Researcher: The target is thymidylate kinase from Bordetella pertussis.

Target sequence: MTPRGRFITLEGVDGAGKSTHTAWMVQALRDLGLTVLATREPGGTPVGEKLRELLLSEPMALETETLLMFAARCEHVREVIAPALARGEWVVCDRFTDASYAYQGGGRQLGAARVAALEQWVHPDLQPDRTWLFDVPLDVARARLARSRQLDRFEREEDAFFERTRAAYHERARSSDGRIRIIDSSRPLEVVRAQLDSEVRELVAQAA

Starting nanobody, numbered sequentially: EVQLVESGGGLVQAGGSLRLSCVASGITIGSSIMAWYRQPPGNERDWVATIFGSGARYADSVKGRFTVSRDNAKNTLYLQMNSLEPEDTATYYCWDWSSDIWGQGTLVTVSS

Modeller: Every structure and binding outcome here is a computational prediction, not a measurement.

Researcher: Take Gly55 to Glu with Trp97 to Arg in the nanobody. Stronger binder, weaker binder, or no change?

Modeller: A much weaker binder is predicted. In the parent sequence, CDR2's Gly55 only grazes target Arg78, but CDR3's Trp97 lies against target Arg4, Phe7, Leu85 and Leu126 and hydrogen-bonds to Arg4 and Gly5. The mutant has no reliable placement. A positive charge probably suits that largely hydrophobic patch poorly, though Glu55 may share the blame.

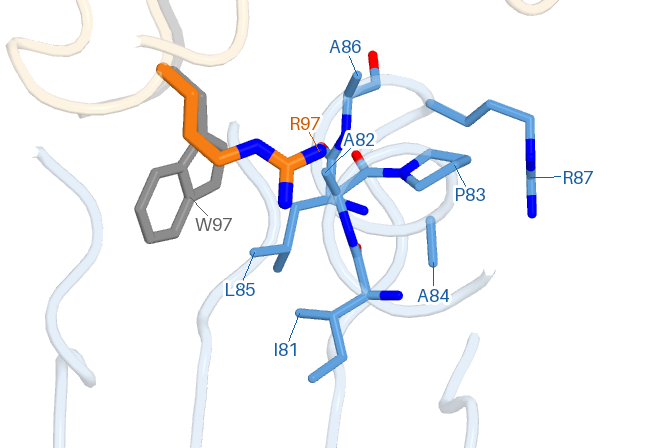
Trp97 to Arg, overlaid on the parent's pose near target Leu85 and Ala86, with the old side chain gray, the new orange and target residues blue. In every panel, a dashed line is a polar contact in that particular model; the text follows the consensus of the predictions, so the two can differ.

Researcher: Should I worry about Trp95 to Lys with Ser98 to Arg?

Modeller: Yes, binding is predicted to worsen sharply. In CDR3, Trp95 rests on target Arg4 and Ala86, and Ser98 hydrogen-bonds to the backbone of target Asp125. The mutant finds no convincing pose, perhaps because it loses a broad ring and brings positive charges toward target Arg4.

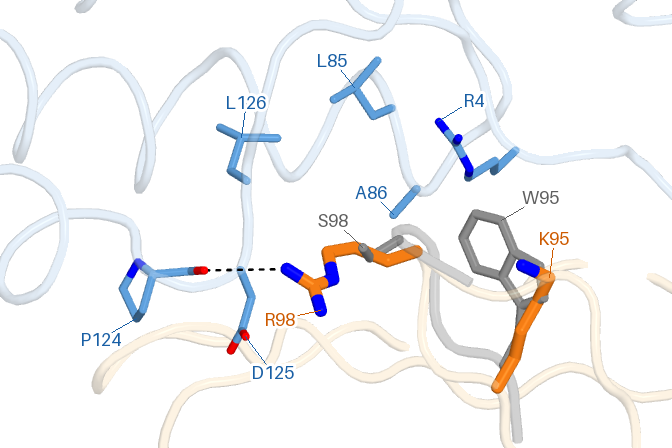
Trp95 to Lys and Ser98 to Arg, with target Arg4, Ala86 and Asp125.

Researcher: Will the target be bound less tightly after Ile33 to Phe and Ser98 to Gly?

Modeller: Yes, far less tightly in the prediction. CDR1's Ile33 fits against target Ala82, Ala86 and Leu126. Phenylalanine adds bulk there, while glycine removes Ser98's hydroxyl and may loosen CDR3. With the mutant's position uncertain, I can't separate those effects.

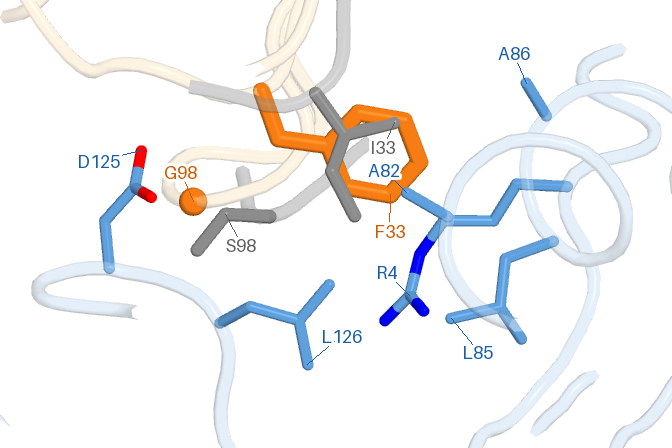
Ile33 to Phe and Ser98 to Gly, with target Ala82, Asp125 and Leu126.

Researcher: With Phe52 to Leu and Trp97 to Phe, the mutant binds about as well as the parent sequence. True or false?

Modeller: False; it is predicted to bind much worse, with no dependable pose. CDR2's Phe52 covers Val77, Arg78 and Ala82 on a target helix. Both replacements are hydrophobic but smaller, and phenylalanine lacks the ring NH that lets tryptophan donate a hydrogen bond. Hydrophobicity alone seems insufficient.

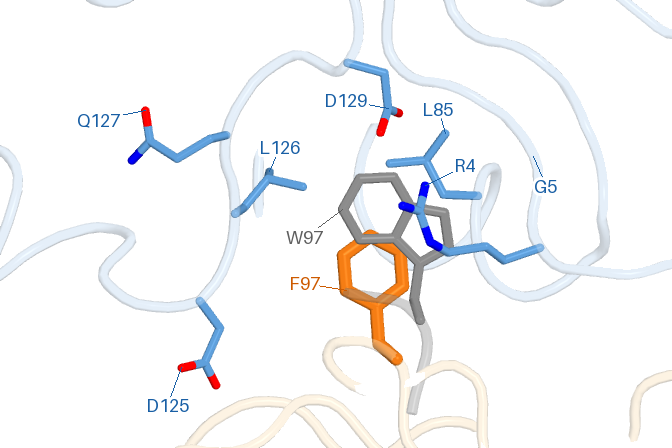
Trp97 to Phe, with target Arg4, Gly5, Leu85 and Leu126.

Researcher: Would you expect Ser31 to Lys with Trp95 to Val to destabilise the complex?

Modeller: Yes, severely; the prediction no longer settles on an arrangement. CDR1's Ser31 touches Pro124 and hydrogen-bonds to Asp125 in a target loop. Lysine could in principle pair with that aspartate, but valine is probably too small to replace Trp95's packing against target Arg4 and Ala86.

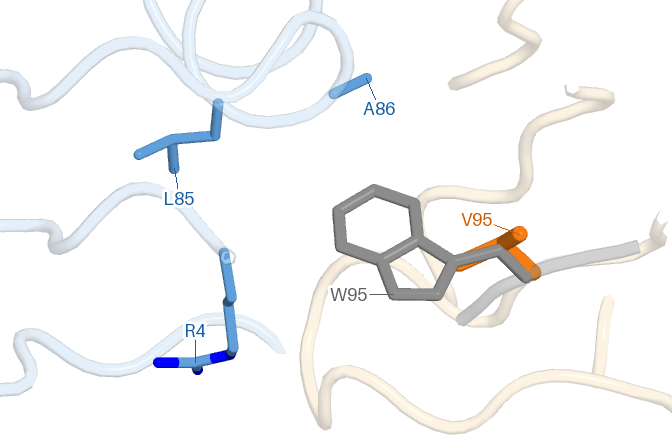
Trp95 to Val, overlaid on the parent's pose, with target Arg4, Leu85 and Ala86.

Researcher: What happens if we go with Thr28 to Tyr and Asp100 to Leu?

Modeller: Predicted binding gets much weaker. CDR1's Thr28 merely brushes target Asp125, while CDR3's Asp100 sits against target Arg4. The mutant gives no trustworthy contacts. Losing a negative charge beside arginine is a plausible cause, as is the added bulk of tyrosine.

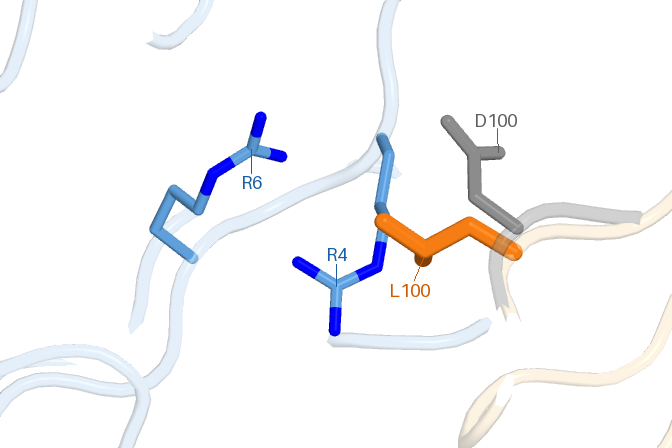
Asp100 to Leu, overlaid on the parent's pose, with target Arg4 and Arg6.

Researcher: How would you sort Arg57 to Gln with Asp100 to Leu: stronger, weaker or unchanged?

Modeller: Much weaker, by prediction, and without a clear binding mode. CDR2's Arg57 forms a salt bridge and a hydrogen bond with target Glu79 and leans on Pro83. Glutamine would relieve repulsion from nearby target Arg87 but forfeit the bridge. Leu100 also recurs, so it remains a suspect.

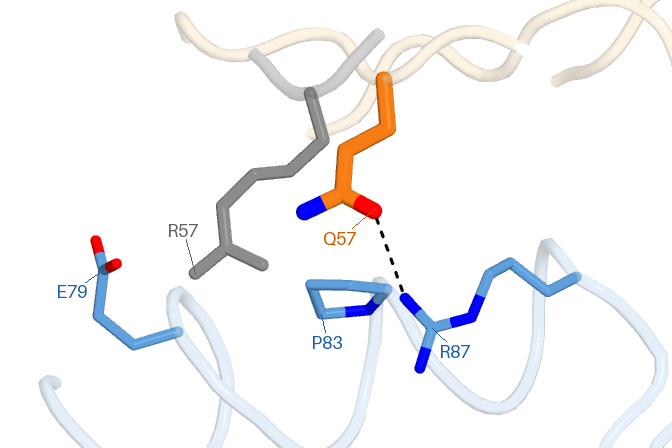
Arg57 to Gln, with target Glu79, Pro83 and Arg87.

Researcher: Is Ile33 to Phe with Phe52 to Leu cause for concern?

Modeller: Yes, predicted binding falls steeply. Both original residues contact target Ala82, so enlarging one and shrinking the other might have balanced out. Instead, no credible complex emerges, suggesting that shape matters as well as total volume.

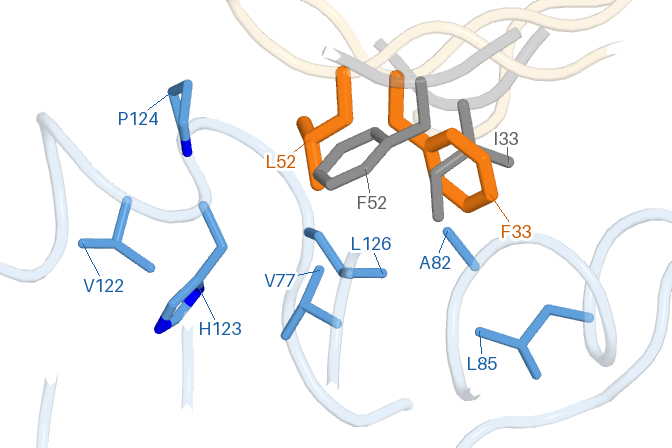
Ile33 to Phe and Phe52 to Leu, with target Val77, Ala82 and Leu126.

Researcher: Do Ser32 to Ala and Ala56 to Thr loosen the hold on the target?

Modeller: No, the hold is predicted to tighten. Position 32 in CDR1 just skims target Asp125 before and after, and position 56 in CDR2 has no lasting contact either way, so the contacts don't explain the gain. Both substitutions enter the parent sequence.

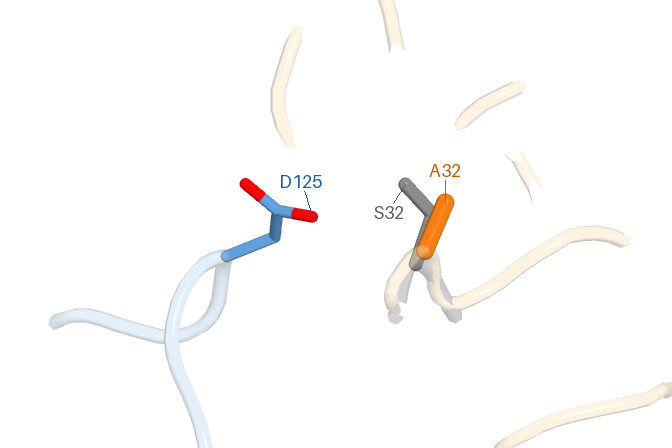
Ser32 to Ala, with target Asp125.

Researcher: Thr50 to Ser with Gly53 to Ala leaves binding about the same. True or false?

Modeller: False; predicted binding is far worse. In CDR2, Thr50's packing on target Ala86 becomes a hydrogen bond from serine to that residue's backbone, and position 53 stays out of steady contact. The binder's Phe52 shifts from target Val77 toward Pro83, and Ala32 and Ser54 gain hydrogen bonds. These contacts don't account for the drop; alanine might strain a turn that needs glycine.

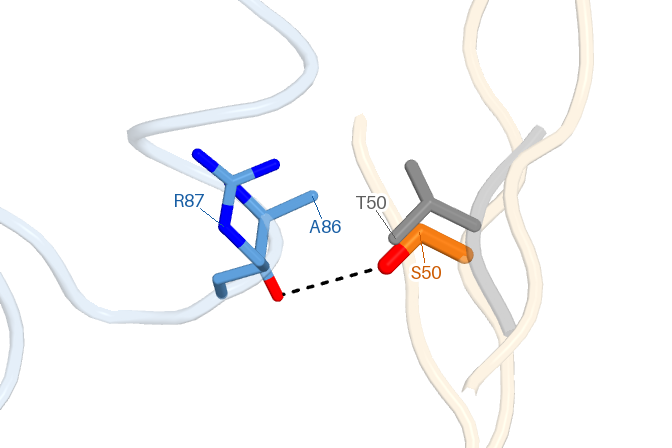
Thr50 to Ser, with target Ala86 and Arg87.

Researcher: Would Ile33 to Phe with Phe52 to Ile make the complex less stable?

Modeller: No, predicted stability stays about the same. Where Ile33 now touches only target Ala82, phenylalanine also reaches Leu85, Ala86 and Leu126, and its backbone hydrogen-bonds to Asp125. Ile52 keeps Phe52's contacts. However, the binder's Ser31 and Trp97 lose hydrogen bonds and Trp95 leaves target Ala86, perhaps cancelling the gains. So Phe33 can fit in this setting, but the parent sequence stays.

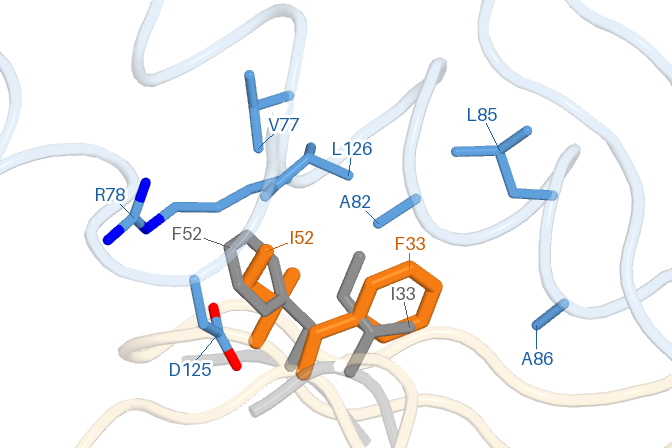
Ile33 to Phe and Phe52 to Ile, with target Arg78, Ala82, Leu85 and Leu126.

Researcher: What do Phe52 to Ile and Arg57 to Lys do to binding?

Modeller: It improves in the prediction. Ile52 keeps target Ala82 and trades Val77 and Arg78 for Pro83. Lys57 preserves both the salt bridge to target Glu79 and the contact with Pro83, and the backbone of binder Ala32 gains a hydrogen bond to target Asp125. The slimmer pair may seat better on the helix. Both are carried forward.

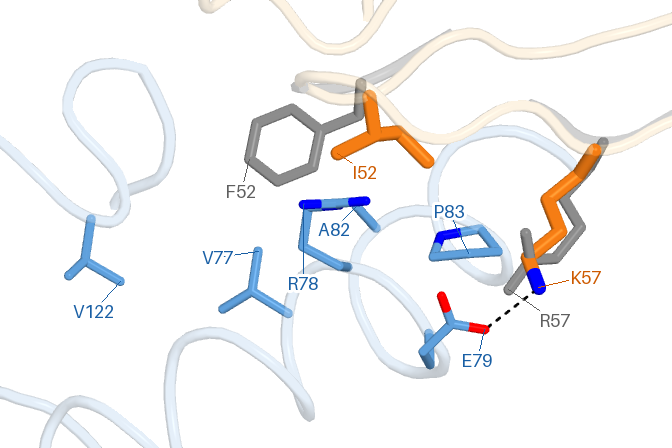
Phe52 to Ile and Arg57 to Lys, with target Glu79, Ala82 and Pro83.

Researcher: Stronger, weaker or no change for Ala32 to Leu with Asp100 to Leu?

Modeller: Far weaker in the model, which cannot place the mutant with confidence. Leucine might crowd the spot where Ala32's backbone meets target Asp125, and the acid beside target Arg4 is gone again. Leu100 keeps accompanying large losses, though never on its own.

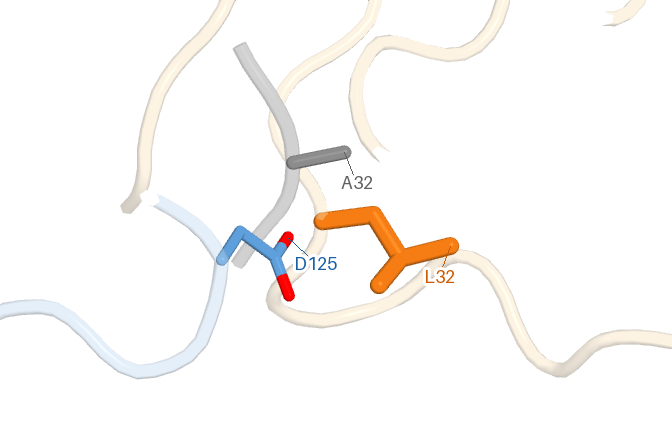
Ala32 to Leu, with target Asp125.

Researcher: I'm worried about Ser31 to Gln with Ile33 to Val. Should I be?

Modeller: Yes, a large loss of binding is predicted, and the pose becomes doubtful. Glutamine is longer than serine and may not reproduce its hydrogen bond to target Asp125. Valine, a carbon short of isoleucine, may underfill the space against target Ala82 and Leu126.

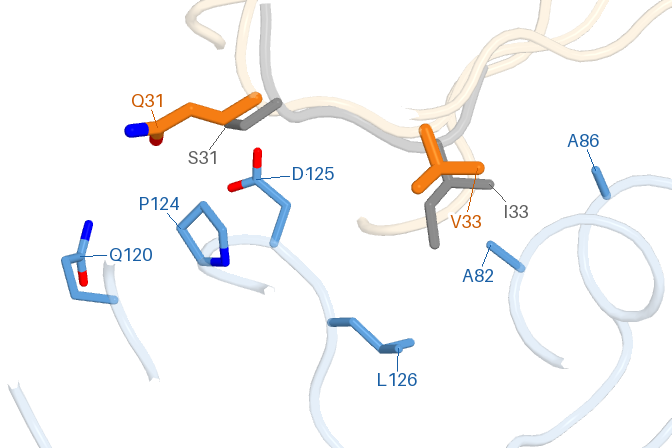
Ser31 to Gln and Ile33 to Val, overlaid on the parent's pose, with target Ala82, Asp125 and Leu126.

Researcher: Is the target held less tightly after Thr28 to Pro and Ser31 to Tyr?

Modeller: No, about equally tightly, as modelled. Pro28 stays at the fringe of target Asp125. Tyr31 keeps target Pro124 but gives up the bond to Asp125, while the binder's framework Tyr37 gains one to the backbone of target Arg87. Serine's bond is apparently dispensable here. The parent sequence is unchanged.

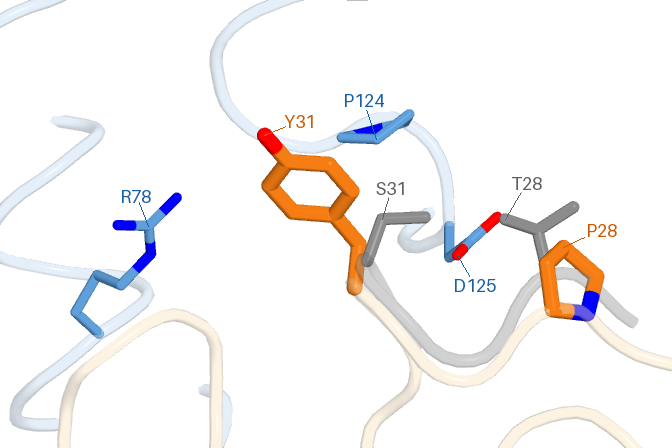
Thr28 to Pro and Ser31 to Tyr, with target Pro124 and Asp125.

Researcher: The mutant with Ser31 to Lys and Asp100 to Ser matches the parent sequence in binding. True or false?

Modeller: False; it is predicted to bind much worse and has no well-defined pose. Serine is polar but, like leucine, offers target Arg4 no opposite charge. Lys31 is also suspect, though size alone seems an unlikely reason, since tyrosine fits against target Pro124.

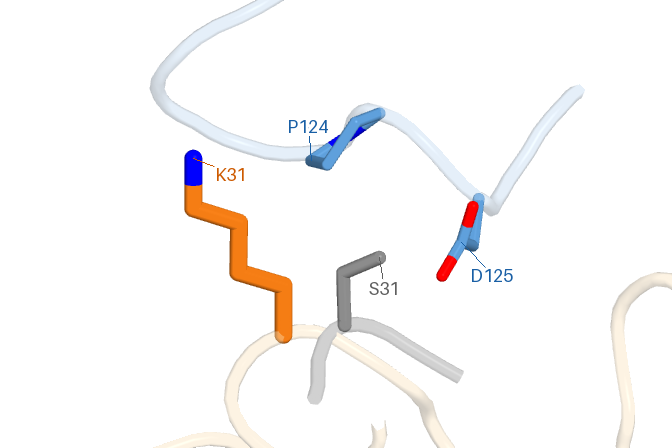
Ser31 to Lys, with target Pro124 and Asp125.

Researcher: Do you expect Ile33 to Leu with Thr50 to Ser to destabilise the complex?

Modeller: No, it is predicted to be stabilised. Position 33 keeps target Ala82 and exchanges Leu126 for Leu85, while Ser50 only lightly meets target Pro83 and Ala86. The binder's Lys57 adds packing on target Glu79, though Ser31 and Ile52 each lose a contact. Leucine's shape may suit the helix better. The earlier loss with Ser50 may therefore reflect Ala53 or the surrounding residues. Both substitutions join the parent sequence.

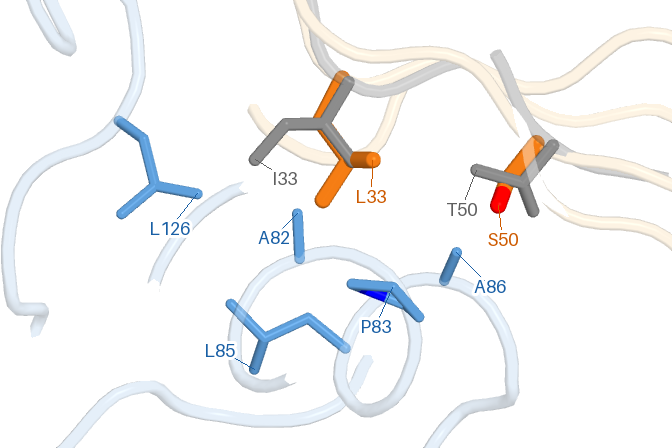
Ile33 to Leu and Thr50 to Ser, with target Ala82, Leu85 and Leu126.

Researcher: And what happens with Ile52 to Glu and Lys57 to His?

Modeller: Predicted binding improves. In this parent sequence, Ile52 lies against target Arg78, Ala82 and Leu126. Glutamate keeps all three and adds a salt bridge to Arg78, its carbon chain supplying packing and its tip the charge. His57 still rests on target Glu79 and Pro83 but loses lysine's salt bridge. The new bridge may outweigh the old, although neither substitution is isolated. Both are kept.

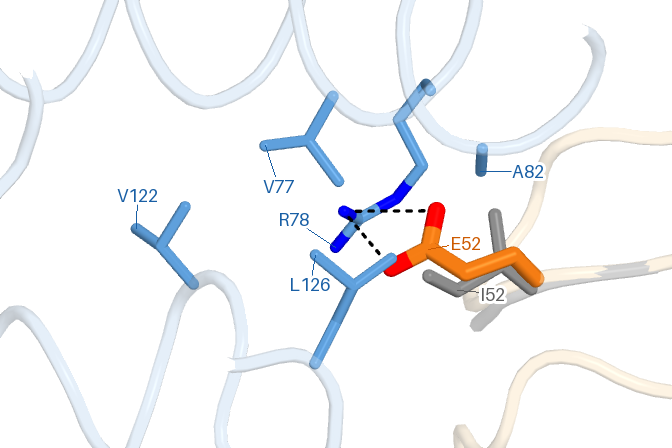
Ile52 to Glu, with target Arg78, Ala82 and Leu126.

Researcher: Which design is best overall?

Modeller: That last mutant, with Ala32, Leu33, Ser50, Glu52, Thr56 and His57. It is predicted to bind far better than the start, through a confidently modelled interface.

Final sequence: EVQLVESGGGLVQAGGSLRLSCVASGITIGSALMAWYRQPPGNERDWVASIEGSGTHYADSVKGRFTVSRDNAKNTLYLQMNSLEPEDTATYYCWDWSSDIWGQGTLVTVSS

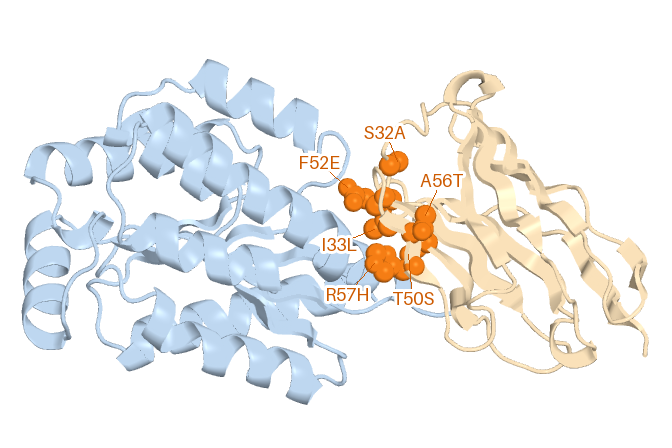
The final complex, with the target pale blue, the binder pale orange and side chains that differ from the start as orange spheres.

Researcher: What does this target want from a binder?

Modeller: The predictions favor keeping Trp95, Trp97 and Asp100 around target Arg4, with Trp97 also covering Phe7 and Leu85. Along the target helix, they favor a hydrophobic residue such as leucine at binder position 33, glutamate at 52 facing Arg78, and histidine at 57 against Glu79 and Pro83, where a salt bridge appears optional. The binder's Ser31 and Ala32 hydrogen-bond to target Asp125, while framework Tyr37, Trp47 and Trp102 meet target Ala86, Arg87 and Met1, respectively.

They disfavor replacing either CDR3 tryptophan, removing the acid at 100, or adding positive charge to CDR3. Mutants with Lys31, Leu52 or a replaced Ser98 also consistently fare badly in the predictions. Because substitutions always come in pairs, these preferences are inferences, best supported where they recur with different partners.